The surface that this nanobody covered on its target, a DUF937 domain-containing protein from Paraburkholderia, had two characters. Helices formed a largely hydrophobic patch of leucine, isoleucine and phenylalanine, while neighbouring loops offered exposed backbone, asparagines and acidic side chains. All structures and binding outcomes described here came from computation, and none was measured.

Target sequence: MSLLDTIGSLMGKSPEGGGQQALVAAALEFVNNQPGGLNGLIERFREKGLGDIVSSWVSNGENQPIAAEALQGVLGSETVTNLAAKAGVQPDQVSGLLSQILPHVVNAATPDGEVPAEGKLNATTVLGALGGLTALFGKGTA

Starting nanobody sequence: QVQLVESGGGLVQAGGSLRLSCAASGSISLYKSLGWYRQAPGKQRELVAAITRLGKLTYADSVKGRFTLSRDNAKNTVYLQMNSLKPEDTAVYYCNVKAFGYYWGQGTQVTVSS

Predicted complex (target, then binder):
Amino acid sequence: MSLLDTIGSLMGKSPEGGGQQALVAAALEFVNNQPGGLNGLIERFREKGLGDIVSSWVSNGENQPIAAEALQGVLGSETVTNLAAKAGVQPDQVSGLLSQILPHVVNAATPDGEVPAEGKLNATTVLGALGGLTALFGKGTA
Amino acid sequence: QVQLVESGGGLVQAGGSLRLSCAASGSISLYKSLGWYRQAPGKQRELVAAITRLGKLTYADSVKGRFTLSRDNAKNTVYLQMNSLKPEDTAVYYCNVKAFGYYWGQGTQVTVSS
Repeated sequence: MSLLDTIGSLMGKSPEGGGQQALVAAALEFVNNQPGGLNGLIERFREKGLGDIVSSWVSNGENQPIAAEALQGVLGSETVTNLAAKAGVQPDQVSGLLSQILPHVVNAATPDGEVPAEGKLNATTVLGALGGLTALFGKGTA
Repeated sequence: QVQLVESGGGLVQAGGSLRLSCAASGSISLYKSLGWYRQAPGKQRELVAAITRLGKLTYADSVKGRFTLSRDNAKNTVYLQMNSLKPEDTAVYYCNVKAFGYYWGQGTQVTVSS
């Protein structure tokens, strides 16, 4: 399954478009509820030795991938379980899906290559940008 | 898959001008970043100029004031106007895009003679 197919499935393949977007929306809400927003999440990555990876997602250069297990280590099992419940997916699938999706959420949330003021992400803007890209590349209007 | 087609390279004397074009296969208003890198023989590829989705421009210090990046969203094309060219600007110039993936054009040669 390609990254584009995975994001398209979450963003544009549901009949209403909302049900499969729940994981992206839940992740955005989680980031915004972190102390310092995206800045706080970046610090959690740095504490686990993954600062270069998350910095690559903010920058305008090539994204570095993250292993699902490493992402679970950053988020913690309680967070993964909560995101799974909100998104209607099994907890052991969440880390894999997020490892593919989160770089692009961060890309869309940092349109100038910098973290937004106070680290707060606009969920409507991010979902709109991801939806536009999936429609463009996937031609996936239902 | 983003396809990028560069044009406009060539041979020019020092002090001259060239305009590079890069036509993209998708809507460039959606890309996180697009612009130009260059690679001279024996050197690493370096950023020349880029524009972000919201319009923030970045230029390498060595080209500031001489090069101007612009885009035409209706034509899905980005341009690099290169003025006051110097022999040290000689390189292959590559169009680059960050979207879902990270994509490169084939490159266009720019040669500046003294």

Residues were numbered sequentially along each chain, without an antibody numbering scheme. Each round made substitutions in the binder, starting from the best design so far, and was judged against that design.

Round 1 put lysine in place of Tyr31 in CDR1 and arginine in place of Lys56 in CDR2, and predicted binding was greatly reduced. Tyr31 had only grazed target Leu136, whereas Lys56 had rested against target Asp112 and formed a salt bridge with target Glu114. Although arginine preserved the positive charge, the variant could not be placed reliably on the target, and neither substitution could be singled out.

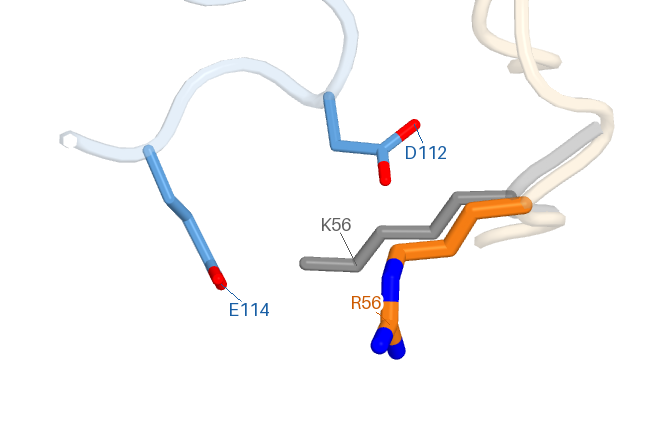
Arginine in place of Lys56, overlaid on the earlier design's pose near target Asp112 and Glu114, with the old side chain gray, the new one orange and target residues blue. The close-ups each come from a single predicted structure, whose polar contacts are dashed; the text counts only contacts that most of the models share.

In round 2, aspartate in place of Leu30 in CDR1 made the modelled interaction much weaker. The leucine had lain against Gly132, Leu133 and Leu136 on a target helix, and no dependable binding pose emerged without it. A carboxylate was probably too costly to strip of water against this nonpolar surface.

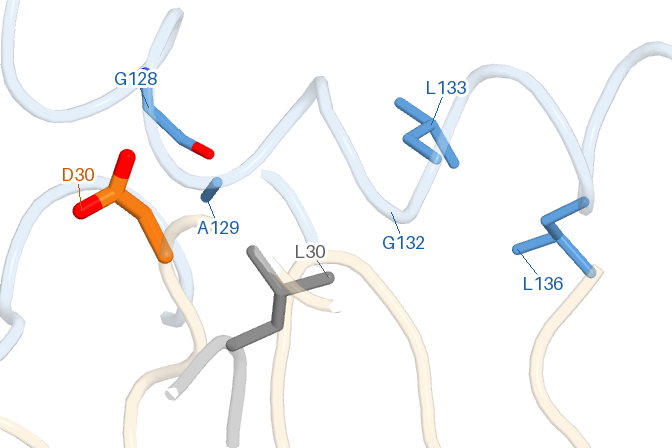
Aspartate in place of Leu30, with target Gly132, Leu133 and Leu136.

Round 3 combined histidine in place of Lys32 in CDR1 with tryptophan in place of Phe100 in CDR3, giving a poorer predicted binder. Histidine kept the hydrogen bonds to the backbone of target Val58 and Asn107 but lost those to Thr110. Tryptophan stayed on the target's hydrophobic patch, gaining Leu130 while giving up Leu4 and Thr134. New CDR2 contacts with target Pro111 and Glu114 evidently did not compensate, and either substitution could have caused the decline.

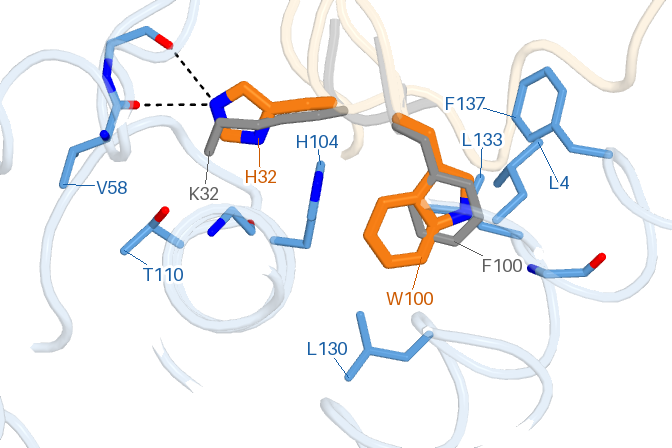
Tryptophan in place of Phe100 and histidine in place of Lys32, with target Leu4, Val58, His104, Asn107, Thr110, Leu133 and Phe137.

Glutamine in place of Lys98 and histidine in place of Phe100, both in CDR3, were together predicted to weaken binding severely in round 4. Lys98 had hydrogen-bonded to the backbone of target Ser56, Ser59 and Gly61, and also to Asn63. Phe100 had nestled among target Leu4, Ile7, His104, Leu133, Thr134 and Phe137. The variant had no trustworthy pose, perhaps through loss of the charged donor, the hydrophobic ring or both.

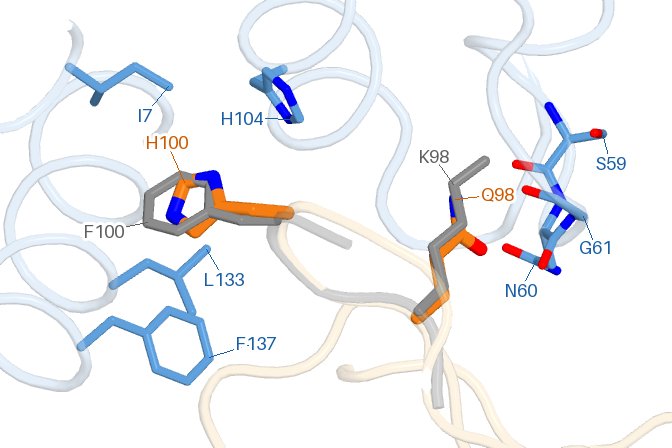
Histidine in place of Phe100 and glutamine in place of Lys98, overlaid on the earlier design's pose near target Ile7, Ser59, Gly61, His104 and Phe137.

Round 5 placed leucine at the position of Ser33 in CDR1, which was predicted to be highly damaging. The small serine had sat against Asn60 in a target loop. A branched, bulkier side chain may not have fitted there, although the modelled complex was too uncertain to show a clash.

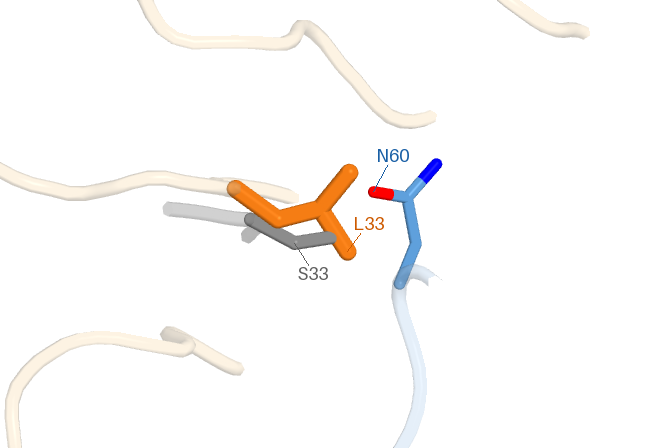
Leucine in place of Ser33, with target Asn60.

With histidine in place of Lys56 in CDR2 and leucine in place of Lys98 in CDR3, round 6 produced a far poorer predicted binder. Histidine, mostly uncharged at neutral pH, was unlikely to sustain the salt bridge to target Glu114, and a leucine side chain could donate no hydrogen bonds to the target backbone around Ser59. No convincing complex was obtained, and the two effects could not be separated.

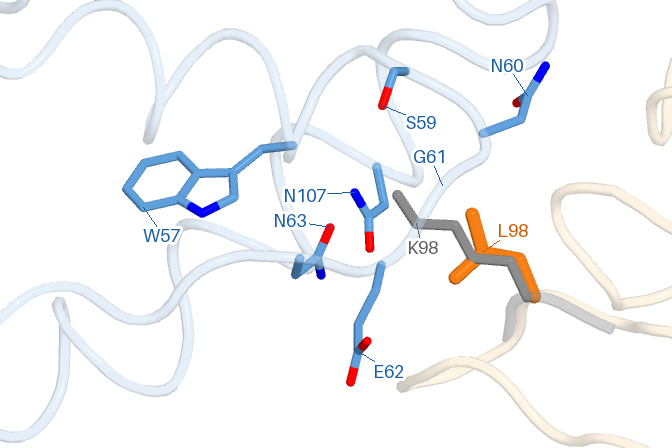
Leucine in place of Lys98, overlaid on the earlier design's pose near target Ser59, Asn60, Gly61 and Asn63.

In round 7, asparagine in place of Ser27 in CDR1 made the modelled interaction stronger. Asparagine touched target Leu136, as serine had. The difference appeared at binder Tyr31, which now settled against target Leu133 and Leu136, so the substitution may have acted indirectly by adjusting how CDR1 met the helix. This variant became the best design so far, and Asn27 was carried forward.

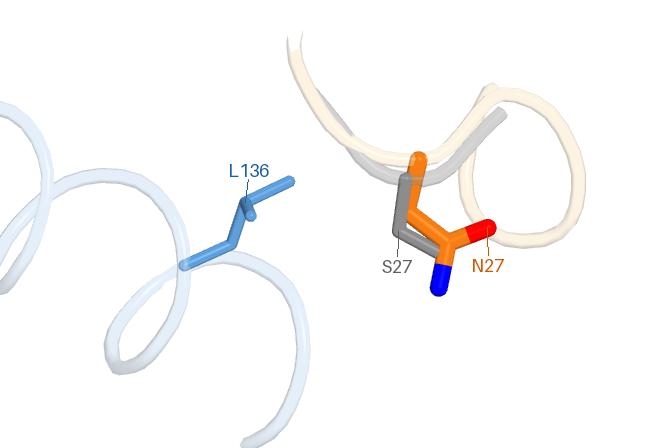
Asparagine in place of Ser27, with target Leu136.

Round 8 introduced lysine in place of Ser33, and predicted binding was sharply reduced. Lysine still met target Asn60, and binder Lys32 gained a hydrogen bond to the backbone of target Trp57. However, binder Leu30 lost contact with target Leu136, and binder Phe100 with target Thr134. Making room for the long side chain may have shifted the binder on the hydrophobic patch.

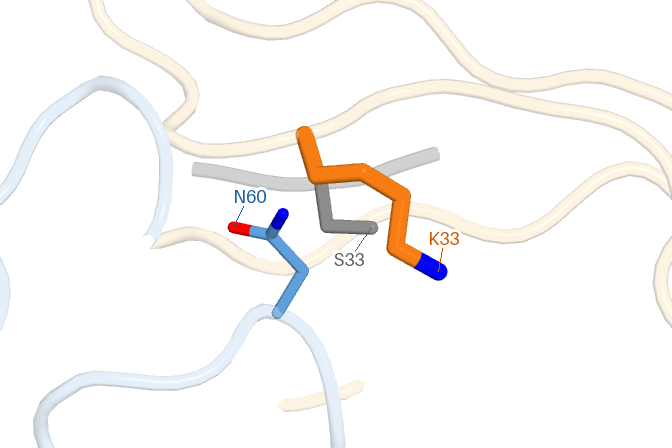
Lysine in place of Ser33, with target Asn60.

Arginine in place of Tyr102 in CDR3, tested in round 9, was predicted to weaken binding greatly. The tyrosine had lain over target Gly61 and Glu62. Arginine might in principle have paired with that glutamate, but the variant found no well-defined position on the target, suggesting that the flat ring mattered more than an opposite charge.

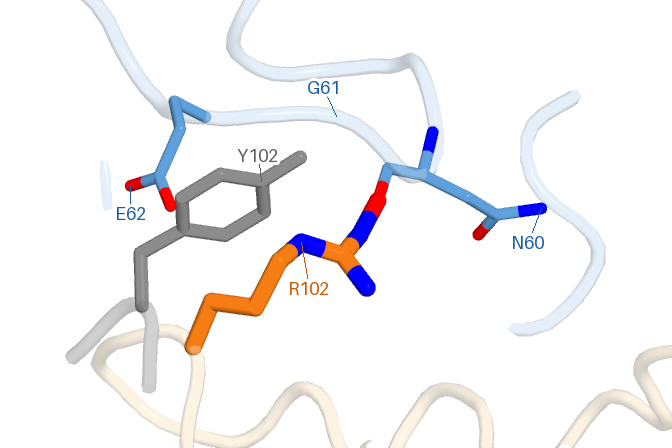
Arginine in place of Tyr102, with target Asn60, Gly61 and Glu62.

Round 10 put aspartate in place of Thr52 in CDR2, and the modelled interaction became far weaker. Threonine had both touched target Asp112 and hydrogen-bonded to it. The variant's pose was unreliable, but a likely explanation was that a hydroxyl donor had given way to a negative charge beside another carboxylate.

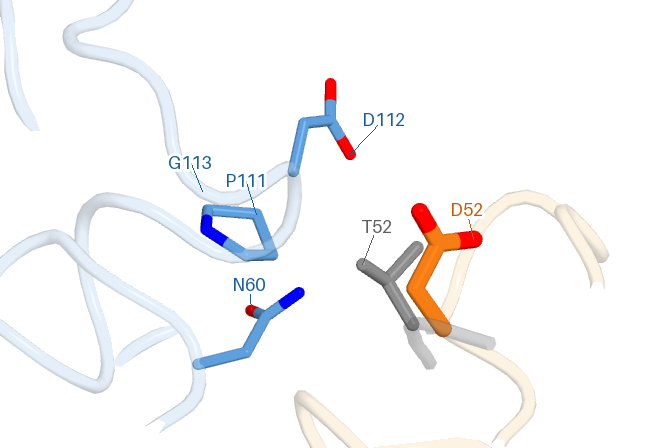
Aspartate in place of Thr52, with target Asn60, Pro111, Asp112 and Gly113.

In round 11, aspartate in place of Ser33 gave a much poorer predicted binder. Serine's contact with target Asn60 had no counterpart that could be modelled with confidence. Since nonpolar, positive and negative replacements had all fared badly, their larger size seemed the simplest shared cause.

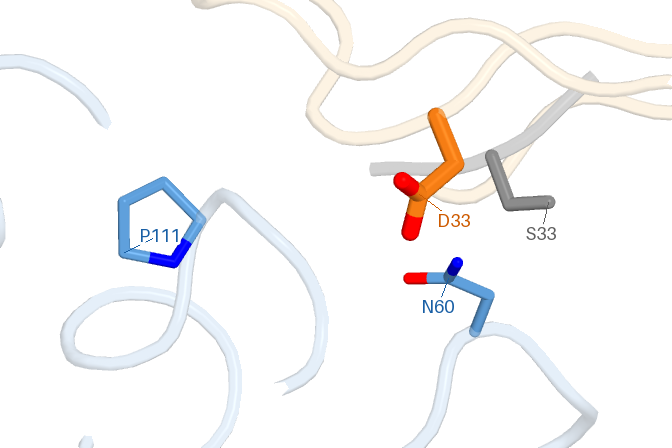
Aspartate in place of Ser33, with target Asn60 and Pro111.

Serine in place of Tyr102 was predicted to be very damaging in round 12. Serine retained a hydroxyl but lacked the ring that had covered target Gly61 and Glu62, and the binder's placement became uncertain. Together with the arginine result, this suggested that the loop favored a broad aromatic face.

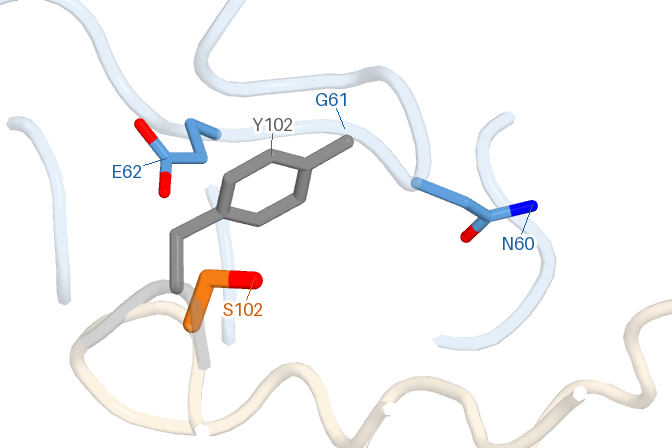
Serine in place of Tyr102, with target Asn60, Gly61 and Glu62.

Round 13 tested methionine in place of Arg53 in CDR2, and predicted binding was greatly reduced. In the best design so far, the arginine only brushed target Ala108, Pro111, Thr125 and Ala129, and the variant yielded no credible pose for comparison. Such light contacts did not explain so large a loss.

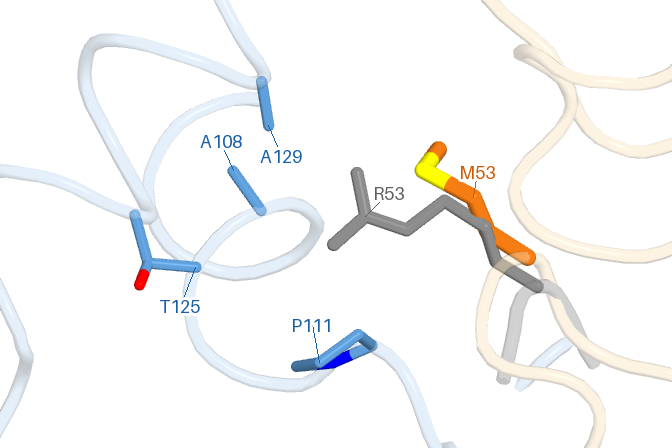
Methionine in place of Arg53, with target Ala108, Pro111, Thr125 and Ala129.

In round 14, tyrosine in place of Phe100 made the modelled interaction much weaker. The ring lost all its former partners on the target's hydrophobic patch and touched only Gly132. Binder Val2, Leu30 and Tyr31 also parted from target Phe137, Leu136 and Leu133, respectively, although binder Lys32 gained hydrogen bonds. The pocket apparently lacked either the room or a polar partner for the added hydroxyl.

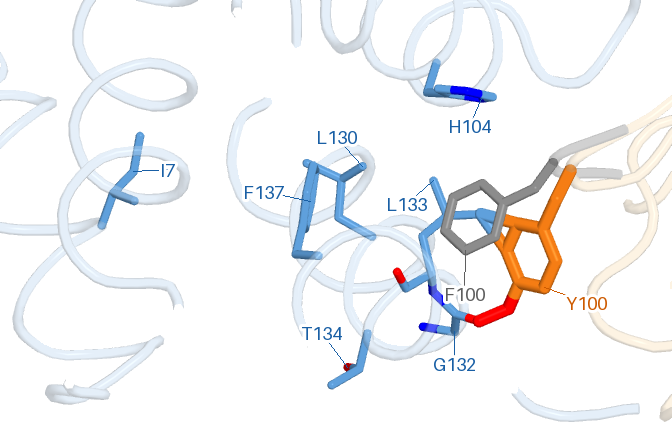
Tyrosine in place of Phe100, with target Ile7, His104, Gly132, Leu133, Thr134 and Phe137.

Round 15 paired arginine in place of Lys32 with alanine in place of Ser33, a combination predicted to strengthen binding. Arginine kept the hydrogen bonds to the backbone of target Val58 and Thr110. It gave up target Asn107 but hydrogen-bonded to Asn60 and leaned on Pro111. Alanine preserved the contact with target Asn60, and the backbone of binder Arg53 gained a hydrogen bond to that of target Pro111. The broad guanidinium group may have linked the two target loops more effectively beside a small neighbour, but neither substitution was tested alone. Both joined Asn27 in the best design so far.

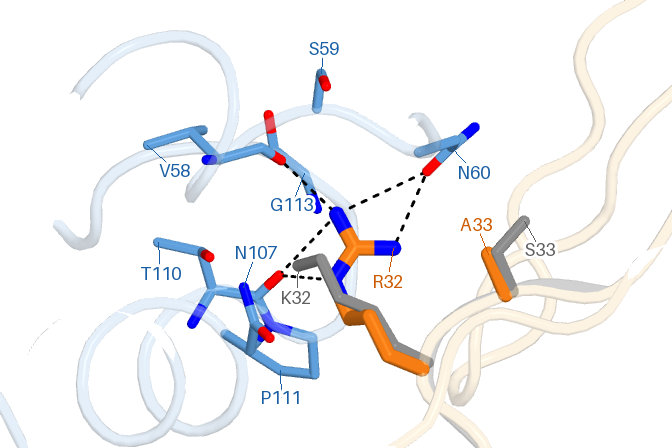
Arginine in place of Lys32 and alanine in place of Ser33, with target Val58, Asn60, Asn107, Thr110 and Pro111.

Alanine in place of Gly26 and isoleucine in place of Leu30, both in CDR1, gave a far poorer predicted binder in round 16. Position 26 remained at the fringe of target Leu136. Isoleucine kept target Leu136 but exchanged Gly132 for Leu133. Binder Tyr31 moved from target Leu133 and Leu136 to Phe137, and binder Arg32 lost its contact with target Pro111. Either the loss of glycine's flexibility or isoleucine's branching near the backbone could have reshaped the loop.

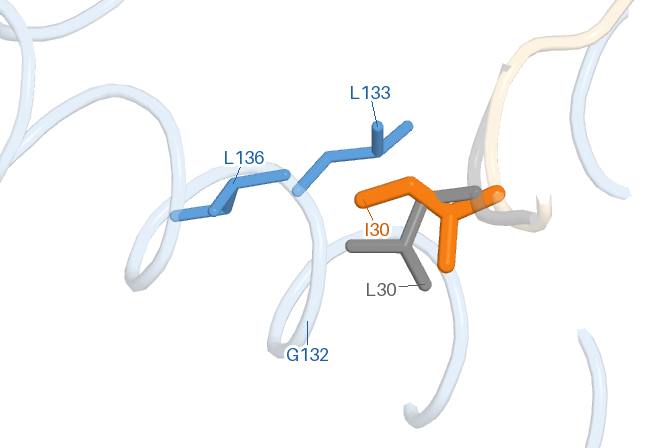
Isoleucine in place of Leu30, with target Gly132, Leu133 and Leu136.

Round 17 put tyrosine in place of Thr58 in CDR2, and predicted binding was essentially unchanged. Threonine had scarcely reached target Asn60, whereas tyrosine lay against it and hydrogen-bonded to the backbone of target Asp112. Binder Tyr31 also gained contact with target Phe137, and binder Thr52 a hydrogen bond to the backbone of target Pro111. The added contacts brought no clear benefit, for reasons they did not reveal, and Thr58 was retained.

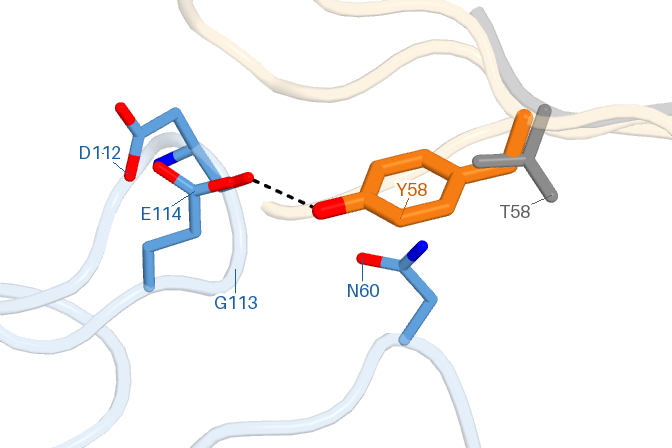
Tyrosine in place of Thr58, with target Asn60, Asp112, Gly113 and Glu114.

In round 18, leucine in place of Arg32 was predicted to be severely damaging. Leucine's side chain could not reproduce the hydrogen bonds to target Asn60 or to the backbone of target Val58 and Thr110, and no reliable arrangement of the two proteins emerged. This site appeared to need a hydrogen-bond donor, which lysine, histidine and arginine had all supplied.

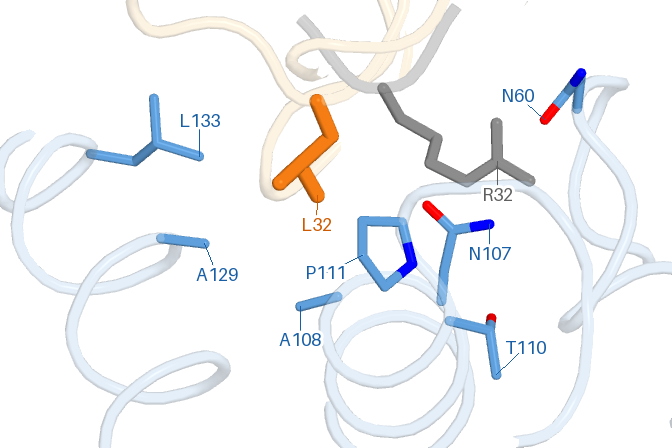
Leucine in place of Arg32, with target Asn60, Asn107, Thr110 and Pro111.

The best design overall was that of round 15, with asparagine in place of Ser27, arginine in place of Lys32 and alanine in place of Ser33, all in CDR1. It was a far better predicted binder than the starting nanobody, and its interface was modelled with confidence.

Final nanobody sequence: QVQLVESGGGLVQAGGSLRLSCAASGNISLYRALGWYRQAPGKQRELVAAITRLGKLTYADSVKGRFTLSRDNAKNTVYLQMNSLKPEDTAVYYCNVKAFGYYWGQGTQVTVSS

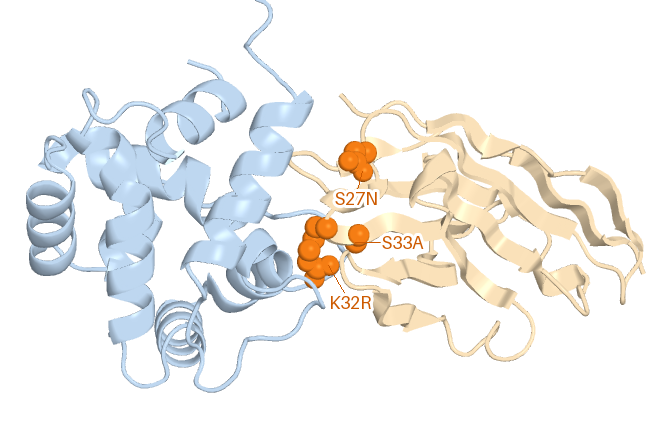
The whole final complex, with the target pale blue, the binder pale orange and the side chains that differ from the start shown as orange spheres.

Taken together, the predictions favored closely fitted nonpolar side chains on the target's helices and hydrogen-bond donors on its loops. On the helices, the binder relied on phenylalanine at position 100 and leucine at 30, supported by its Val2, Tyr31 and Ala99, with asparagine preferred to serine at 27. On the loops, the predictions favored long, positively charged donors reaching the target backbone, namely arginine at binder position 32, paired with a small alanine at 33, and lysine at 98. They also favored binder Tyr102 over target Gly61 and Glu62, binder Thr52 and Lys56 facing target Asp112 and Glu114, and retention of binder Arg53, although the two lysines were only ever changed alongside other residues. They argued against a negative charge at binder position 30 or 52, larger side chains at 33, a purely nonpolar one at 32, an added hydroxyl at 100 and loss of the ring at 102.